Nanobody variants against an SCP2 domain-containing protein

The target is an SCP2 domain-containing protein from Pseudomonadota.

Target sequence: MSLHPELAEHIEQAFPGRLAAPPQVAQDALTLILDNGVMLTVHYAAEDAYSLRWRTGLGPDAAEMGIDTAPTHPELATAPNHLHLDDGRVVPDPVTRVGANAAANLAALVEALLHDPLMKDKTA

Starting nanobody, numbered sequentially along the chain: EVQLVESGGGVVQPGGSLRLSCAASGFTLSTYTMYWYRQAAGIERELIASINRDGHIYYVDSVKGRFTISRDNSENTMYLQMNSLRAEDTGLYYCAKLNMEAVKNLVKDTDRFGVWGQGTLVTVSS

Here is the predicted structure of the unmutated complex.
């Protein structure tokens, strides 16, 4: 049973007026478009297995970033989850916690993206 | 055919005002979230304002209090009233709508998520 329909409903209720379109639920993904132009693609397989990728706007040169739980960076303090910055660096995840409630993690990310799409305040 | 045509750009002194228009055809503007973006030379397009289908309005901090987004549904046109213009407001101004077919199909080409006009140039200089 996919988490995405429940996550879509939660985000729609939590952020009224901040979504540019209704959440788009596909087979294995949830797409959220924010009123500041951020497009967030959510793949949430389990509360400890997710990939949250976003672009910072609709333009052709928009930055792309993401948080995922792949065990490819065991040296990071937040392993397995980590943040891919727009310049290619991989840093500790400042937003989500593996094992936390999926709706809470996603809401925290949406709140951060509404304020700071490049995560500059959280990764300074 | 979906088209967006921006107009109203020009040369203005600092502190001046301009009103930009975005005429839409081929779709009903009020049923989509609409955006204003601007692009200074050598810089990526940046969002400056949006108006959602339900009327919710967003501005970036750098224009808040100086710019006003609005729409006239009978003319299928969106506007950007720009007051207290500054040199850093100089750039090519675009309106955009979300390309929902690209979003729904998860198109991998990242430059296809917006439908854009050709832009209207605003120059703020003394």
């Amino acid at each position: 049973m996919s988490l995405h329909p429940e996550l879509a409903e939660h985000i729609e209720q939590a952020f009224p007026g901040r979504l540019a379109a209704p959440p788009q639920v596909a087979q294995d993904a949830l797409t959220l478009i924010l009123d500041n132009g951020v497009m967030l693609t959510v793949h949430y397989a389990a509360e400890d297995a997710y990939s949250l990728r976003w672009r910072t706007g609709l333009g052709p040169d928009a930055a792309e970033m993401g948080i995922d739980t792949a065990p490819t960076h065991p040296e990071l303090a937040t392993a397995p989850n980590h943040l891919h910055l727009d310049d290619g660096r991989v840093v500790p995840d400042p937003v989500t916690r593996v094992g936390a409630n999926a709706a809470a993690n996603l809401a925290a990310l949406v709140e951060a993206l509404l304020h700071d799409p490049l995560m500059k305040d959280k990764t300074a | 055919e979906v088209q967006l045509v921006e107009s109203g750009g020009g040369v203005v002194q600092p502190g001046g005002s301009l009103r930009l228009s975005c005429a839409a055809s081929g779709f009903t503007l009020s049923t989509y979230t609409m955006y204003w973006y601007r692009q200074a030379a050598g810089i990526e397009r940046e969002l400056i304002a949006s108006i959602n289908r339900d009327g919710h309005i967003y501005y970036v901090d750098s224009v808040k209090g100086r710019f006003t987004i609005s729409r006239d549904n009978s003319e299928n046109t969106m506007y950007l009233q720009m007051n207290s213009l500054r040199a850093e407001d100089t750039g090519l101004y675009y309106c955009a709508k979300l390309n929902m077919e690209a979003v729904k199909n998860l198109v991998k080409d990242t430059d296809r998520f917006g439908v854009w006009g050709q832009g209207t140039l605003v120059t703020v200089s003394s």

All structures and binding effects described here are computed predictions, not measurements.

If the binder takes on M100L+K104R+T110V+F113L, its engagement with the target will likely be severely impaired. In CDR3, L100 only grazes target A21 and Q24, where methionine packs. V110 loses a backbone hydrogen bond to target R55, and L113 keeps target M39 but loses R55. A new hydrogen bond from R104 to target Q24 and contact between V110 and target P60 apparently do not compensate, though no single change can be blamed. The starting design remains the running best.

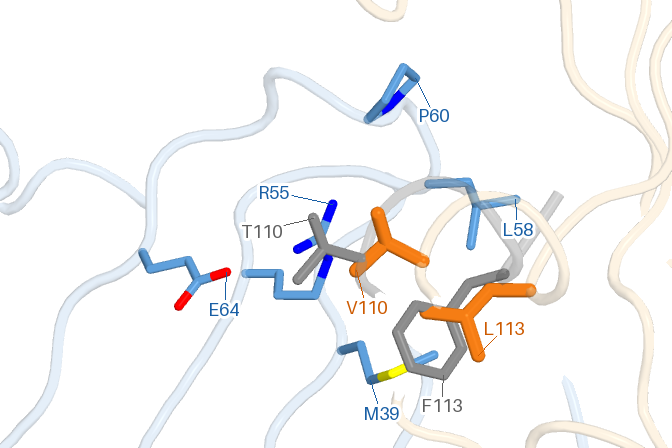
T110V+F113L near target M39, R55 and P60, with old side chains in gray, new ones in orange and target residues in blue. Dashes in these pictures mark polar contacts in a single prediction; the discussion ignores those that don't recur across predictions.

On this prediction, N52D would make binding much weaker. Binder N52, in CDR2, hydrogen-bonds to the backbone of target G17, whereas the variant cannot be placed reliably on the target. Aspartate is similar in size but carries a charge and lacks the amide's hydrogen-bond donor, so the site may need a neutral donor. The change is dropped.

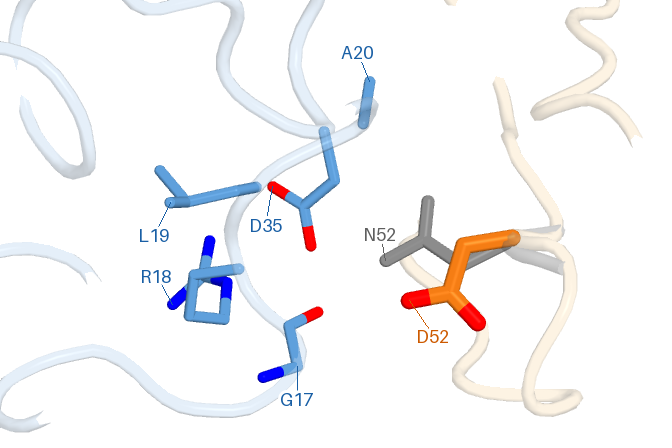
N52D laid onto the earlier design's pose, near target G17, R18 and D35.

In the Y32D+V107F variant, the binder's predicted hold on the target is stronger. Position 32, in CDR1, makes no consistent contact before or after. In CDR3, F107 just reaches target T41, where valine has no stable partner. The larger ring may add a little nonpolar contact, but so light a touch hardly explains the gain. Both changes enter the running best.

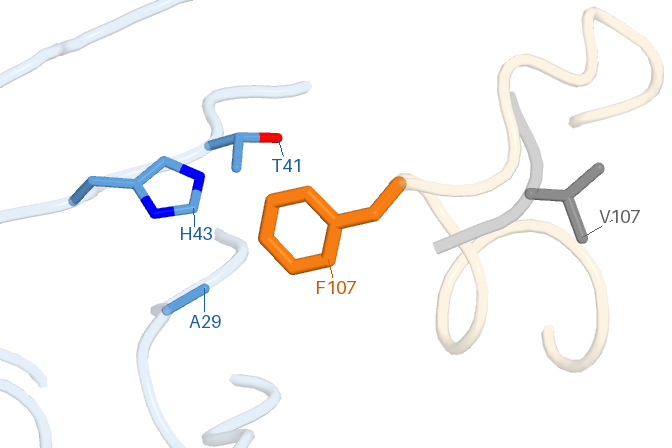
V107F near target A29, T41 and H43, with the old binder laid onto the new pose.

With K97W, engagement will likely be greatly impaired. Binder K97, at the base of CDR3, brushes target L58, while tryptophan finds no lasting contact. Binder Y35 gains target G37, but binder M100 loses target Q24 and binder F113 loses target R55. The bulky ring may disturb how CDR3 sits, and lysine stays.

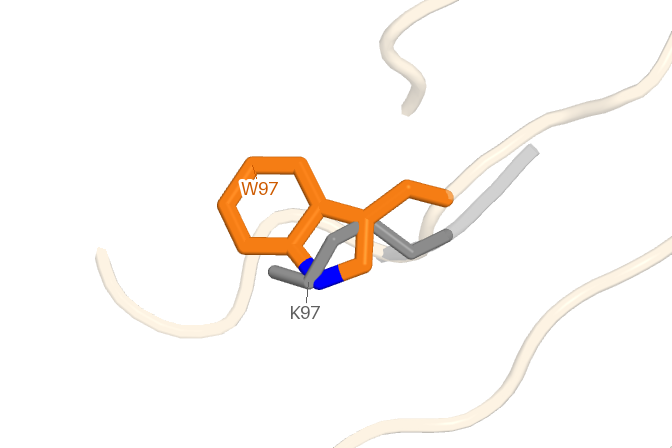
K97W, with no target residue close enough to be drawn.

Y35L+Y58L is predicted to make binding far weaker. In the running best, binder Y35 in CDR1 rests against target L58, and binder Y58 in CDR2 lies against target D35 and N36. The variant has no dependable pose. Leucine may lack the reach and flat face these loop contacts need, though the two changes cannot be separated. Both tyrosines stay.

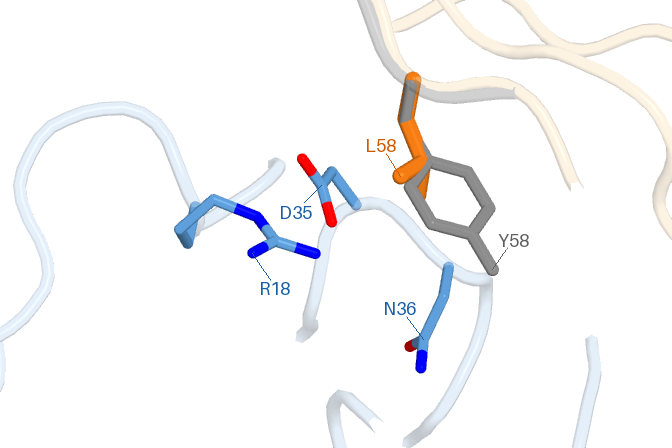
Y58L laid onto the earlier design's pose, near target R18, D35 and N36.

In the N52H+V103M variant, the modelled hold is much weaker. H52 trades the hydrogen bond to the target G17 backbone for one to the L19 backbone and meets target A20. Nearby, binder H56 stops packing against target G17, and binder Y58 against target D35. M103, in CDR3, keeps target I33 and M39 and adds T31. The disturbed CDR2 contacts may outweigh that addition, and neither change is kept.

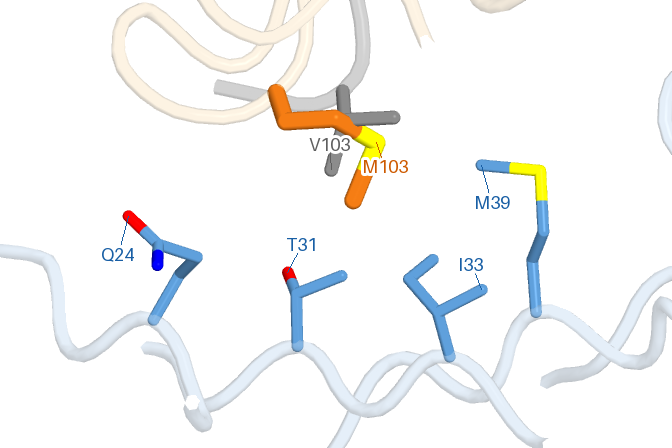
V103M beside target Q24, T31, I33 and M39.

If the binder takes on Y35D+S50T+N52D+H56R, its engagement will likely be badly impaired, and no reliable pose emerges. The changes replace the ring against target L58 and the CDR2 side chains that hydrogen-bond to target G17 and D35. N52D is already damaging alone, and new carboxylates near target D35 may be repelled. The running best is unchanged.

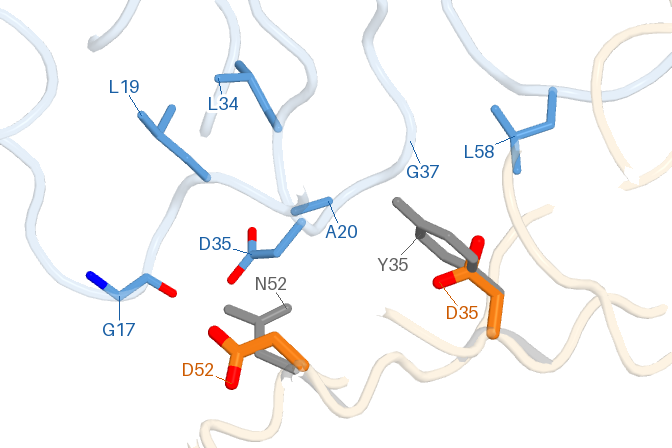
Y35D+N52D laid onto the earlier design's pose, near target G17, D35 and L58.

On this prediction, F113L alone would make binding stronger. Leucine keeps the phenylalanine's contacts with target M39 and R55, while binder L106 gains target T31, M39 and L40. The smaller side chain may let CDR3 settle closer to the target's strands. The earlier loss with F113L therefore probably reflects its companion changes or the different background. L113 joins the running best.

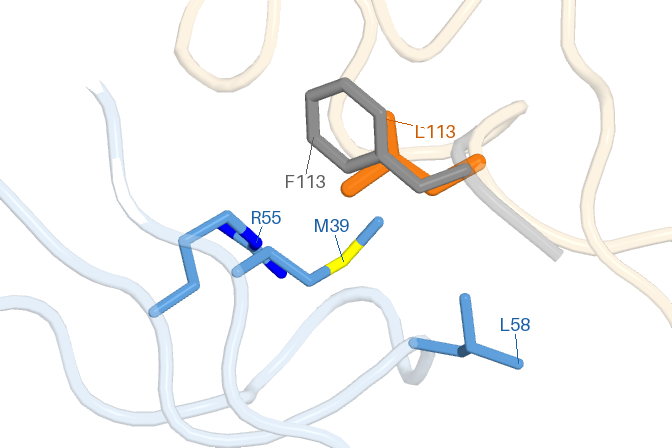
F113L beside target M39, R55 and L58.

In the D54F variant, the predicted hold is weaker. In CDR2, F54 packs against target G17, which aspartate only skims, and binder F107 settles against target T41. However, packing is lost between binder H56 and target G17, binder Y58 and target D35, and binder L106 and target L40. The ring seems to gain its contact at the expense of others, so D54 stays.

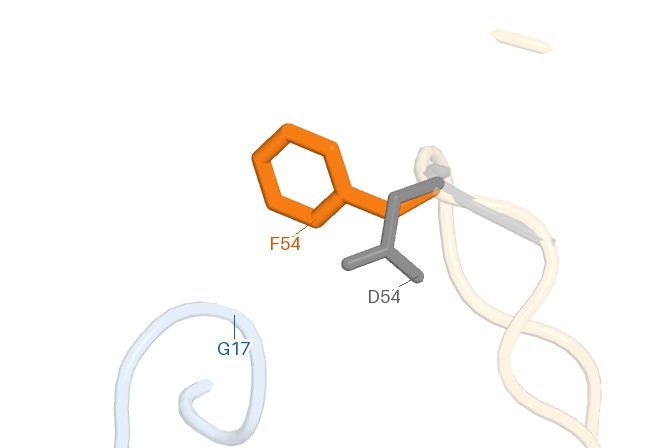
D54F beside target G17, with the old binder laid onto the new pose.

With K108E+G114L, engagement will likely be preserved at about the same level. Both sit in CDR3, where position 108 has no stable contact with either charge. L114 packs against target L58, which glycine hardly reaches, and the pose shifts. Binder T33 and N52 gain target D35 and binder H56 gains target R18, but T33 loses target A20 and binder Y37 loses its packing on target L58. Gains and losses appear to cancel, and the running best stands.

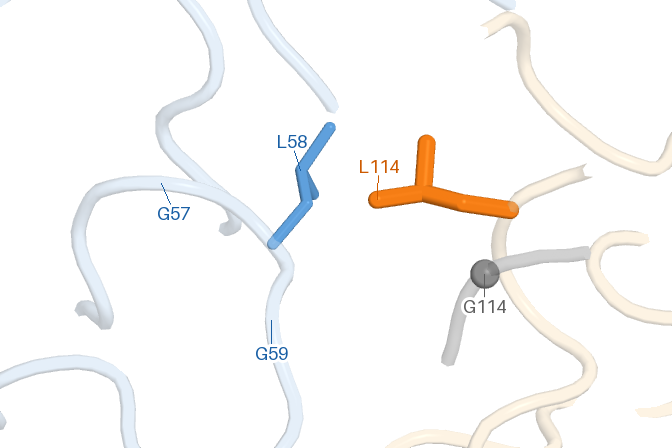
G114L beside target G57, L58 and G59.

T31S+I57T+K104E+G114L is predicted to make binding stronger. Binder positions 31 in CDR1 and 57 in CDR2 have no consistent contact before or after, and E104 comes to graze target Q24. L114 again meets target L58 in a shifted pose. Framework Y37 moves its packing and hydrogen bond from target L58 to G57, while binder T33 gains target D35 and loses its hydrogen bond to target A20. Because G114L with K108E brings no gain, the leucine cannot simply take the credit. All four changes enter the running best.

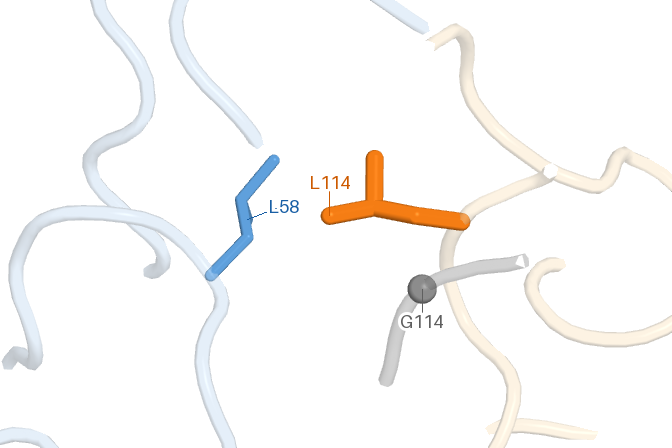
G114L beside target L58.

In the Y35D+D54G+F107L+L113R variant, the computed hold is far weaker, with no trustworthy pose. The binder gives up the Y35 ring against target L58 and the F107 ring, which now lies against target Q24. Arginine brings charge where L113 lightly touches nonpolar target M39 and L58, and glycine may loosen CDR2 near target G17. Any of these could contribute, and none is kept.

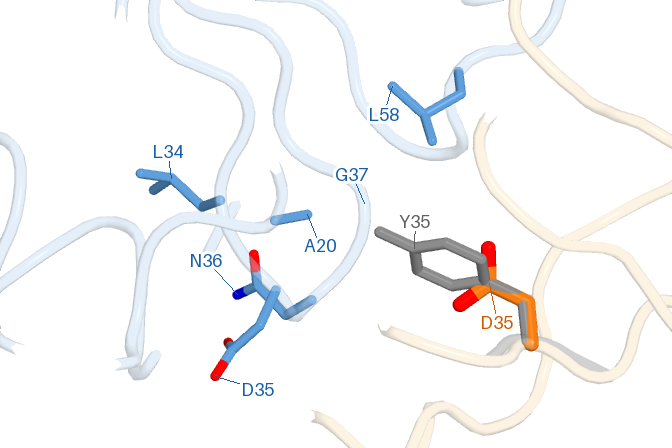
Y35D laid onto the earlier design's pose, near target D35, G37 and L58.

If the binder takes on L98M, its engagement will likely be impaired. L98, in CDR3, contacts both target A20 and I33. Methionine keeps only I33, and binder T33 loses A20 as well. Both side chains are hydrophobic, so the branched shape of leucine probably fits this spot better. L98 stays.

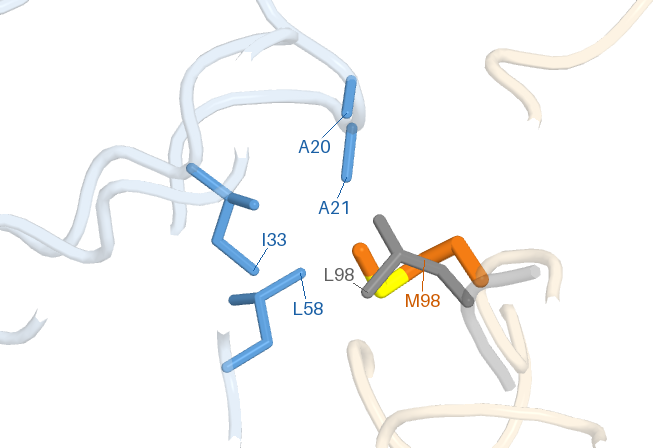
L98M among target A20, A21, I33 and L58.

On this prediction, Y35M+E104A would make binding much weaker. M35 still meets target L58, and A104, like glutamate, just brushes target Q24, but the pose shifts. Binder Y37 loses target G57 and binder T33 loses target D35. In exchange, T33 regains its hydrogen bond to target A20, and binder L47 and Y58 pick up target N36 and D35, respectively. These trades do not clearly explain so large a loss, though the tyrosine may help set the binder's orientation. The variant is dropped.

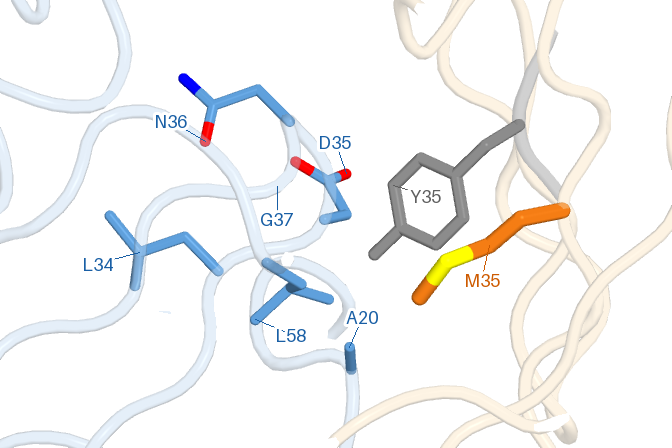
Y35M near target D35, N36, G37 and L58.

In the R53I+M100F+V103Q+F107N variant, the expected hold is far weaker, and the binder cannot be placed with confidence. Binder R53 in CDR2 only skims target L19 and A20, but M100, V103 and F107 together cover target A21, Q24 and I33. Polar amides at 103 and 107 and a rigid ring at 100 may spoil that fit. The running best is retained.

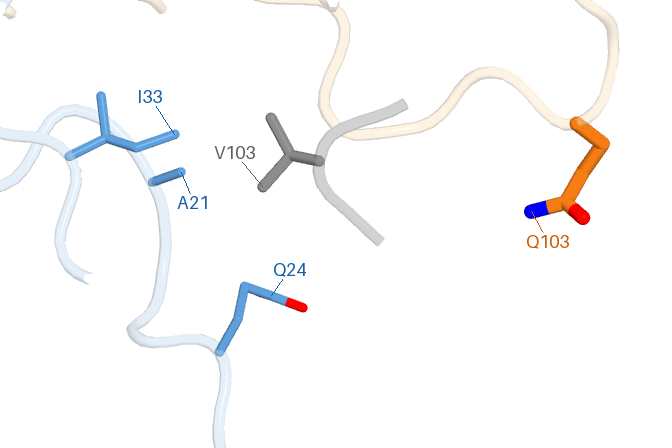
V103Q laid onto the earlier design's pose, near target A21, Q24 and I33.

With T33S+D54A+H56R+F107A, engagement will likely be sharply impaired. R56 lies against target R18 as histidine does, but brings like charges together. A107 loses target Q24, and A54 loses a light touch on target G17. S33 hydrogen-bonds to the target A20 backbone, while binder Y37 and L47 leave target G57, with Y37 bonding to the target L58 backbone instead. Repulsion and lost packing are both plausible causes, and the changes are not kept.

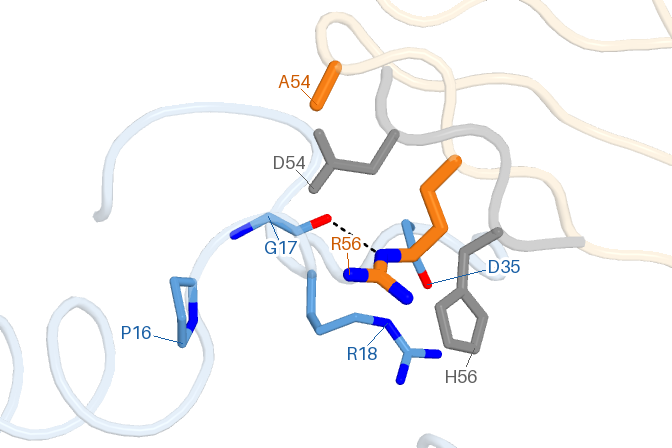
H56R+D54A near target P16, G17, R18 and D35.

The best design overall carries T31S+Y32D+I57T+K104E+V107F+F113L+G114L. It is predicted to bind far better than the start, and its interface is modelled with confidence.

Final sequence: EVQLVESGGGVVQPGGSLRLSCAASGFTLSSDTMYWYRQAAGIERELIASINRDGHTYYVDSVKGRFTISRDNSENTMYLQMNSLRAEDTGLYYCAKLNMEAVENLFKDTDRLLVWGQGTLVTVSS

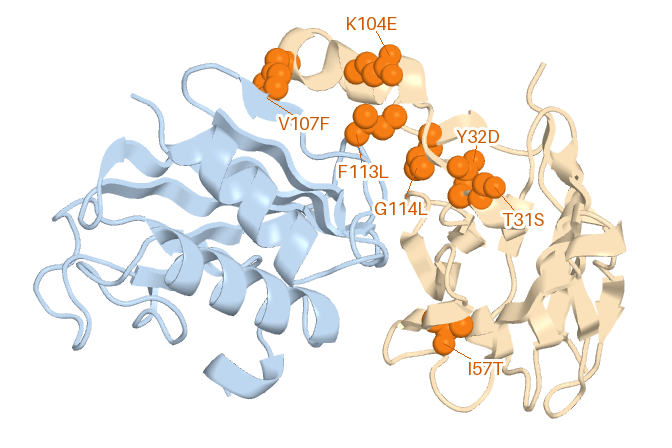
The whole final complex, with the target in pale blue, the binder in pale orange and side chains that differ from the start as orange spheres.

Around target G17, R18 and D35, the predictions favor a polar CDR2. Binder S50 hydrogen-bonds to the D35 backbone, N52 bonds to D35 and the G17 backbone, and H56 rests against R18. The neutral amide at 52 has the most direct support. Alongside these, binder T33 meets target A20 and D35, and the ring of binder Y58 covers target N36 and P117. At the target's G57 and L58 loop, the favored arrangement is tyrosine at binder 35 and 37 with leucine at 114. Every variant that replaces Y35 fares far worse, although none changes it alone.

Over target A20, A21, Q24 and I33, the predictions favor hydrophobic CDR3 side chains, supplied by L98, M100, V103 and F107. Shape appears to matter, since single changes favor leucine over methionine at 98 and over phenylalanine at 113. The predictions argue against aspartate at binder 52, phenylalanine at 54 and tryptophan at 97. Less certainly, because the changes come in groups, they also disfavor charge at 35, arginine facing target R18, and polar replacements at 103 and 107. Above all, they favor judging a new contact by what happens to the rest of the interface.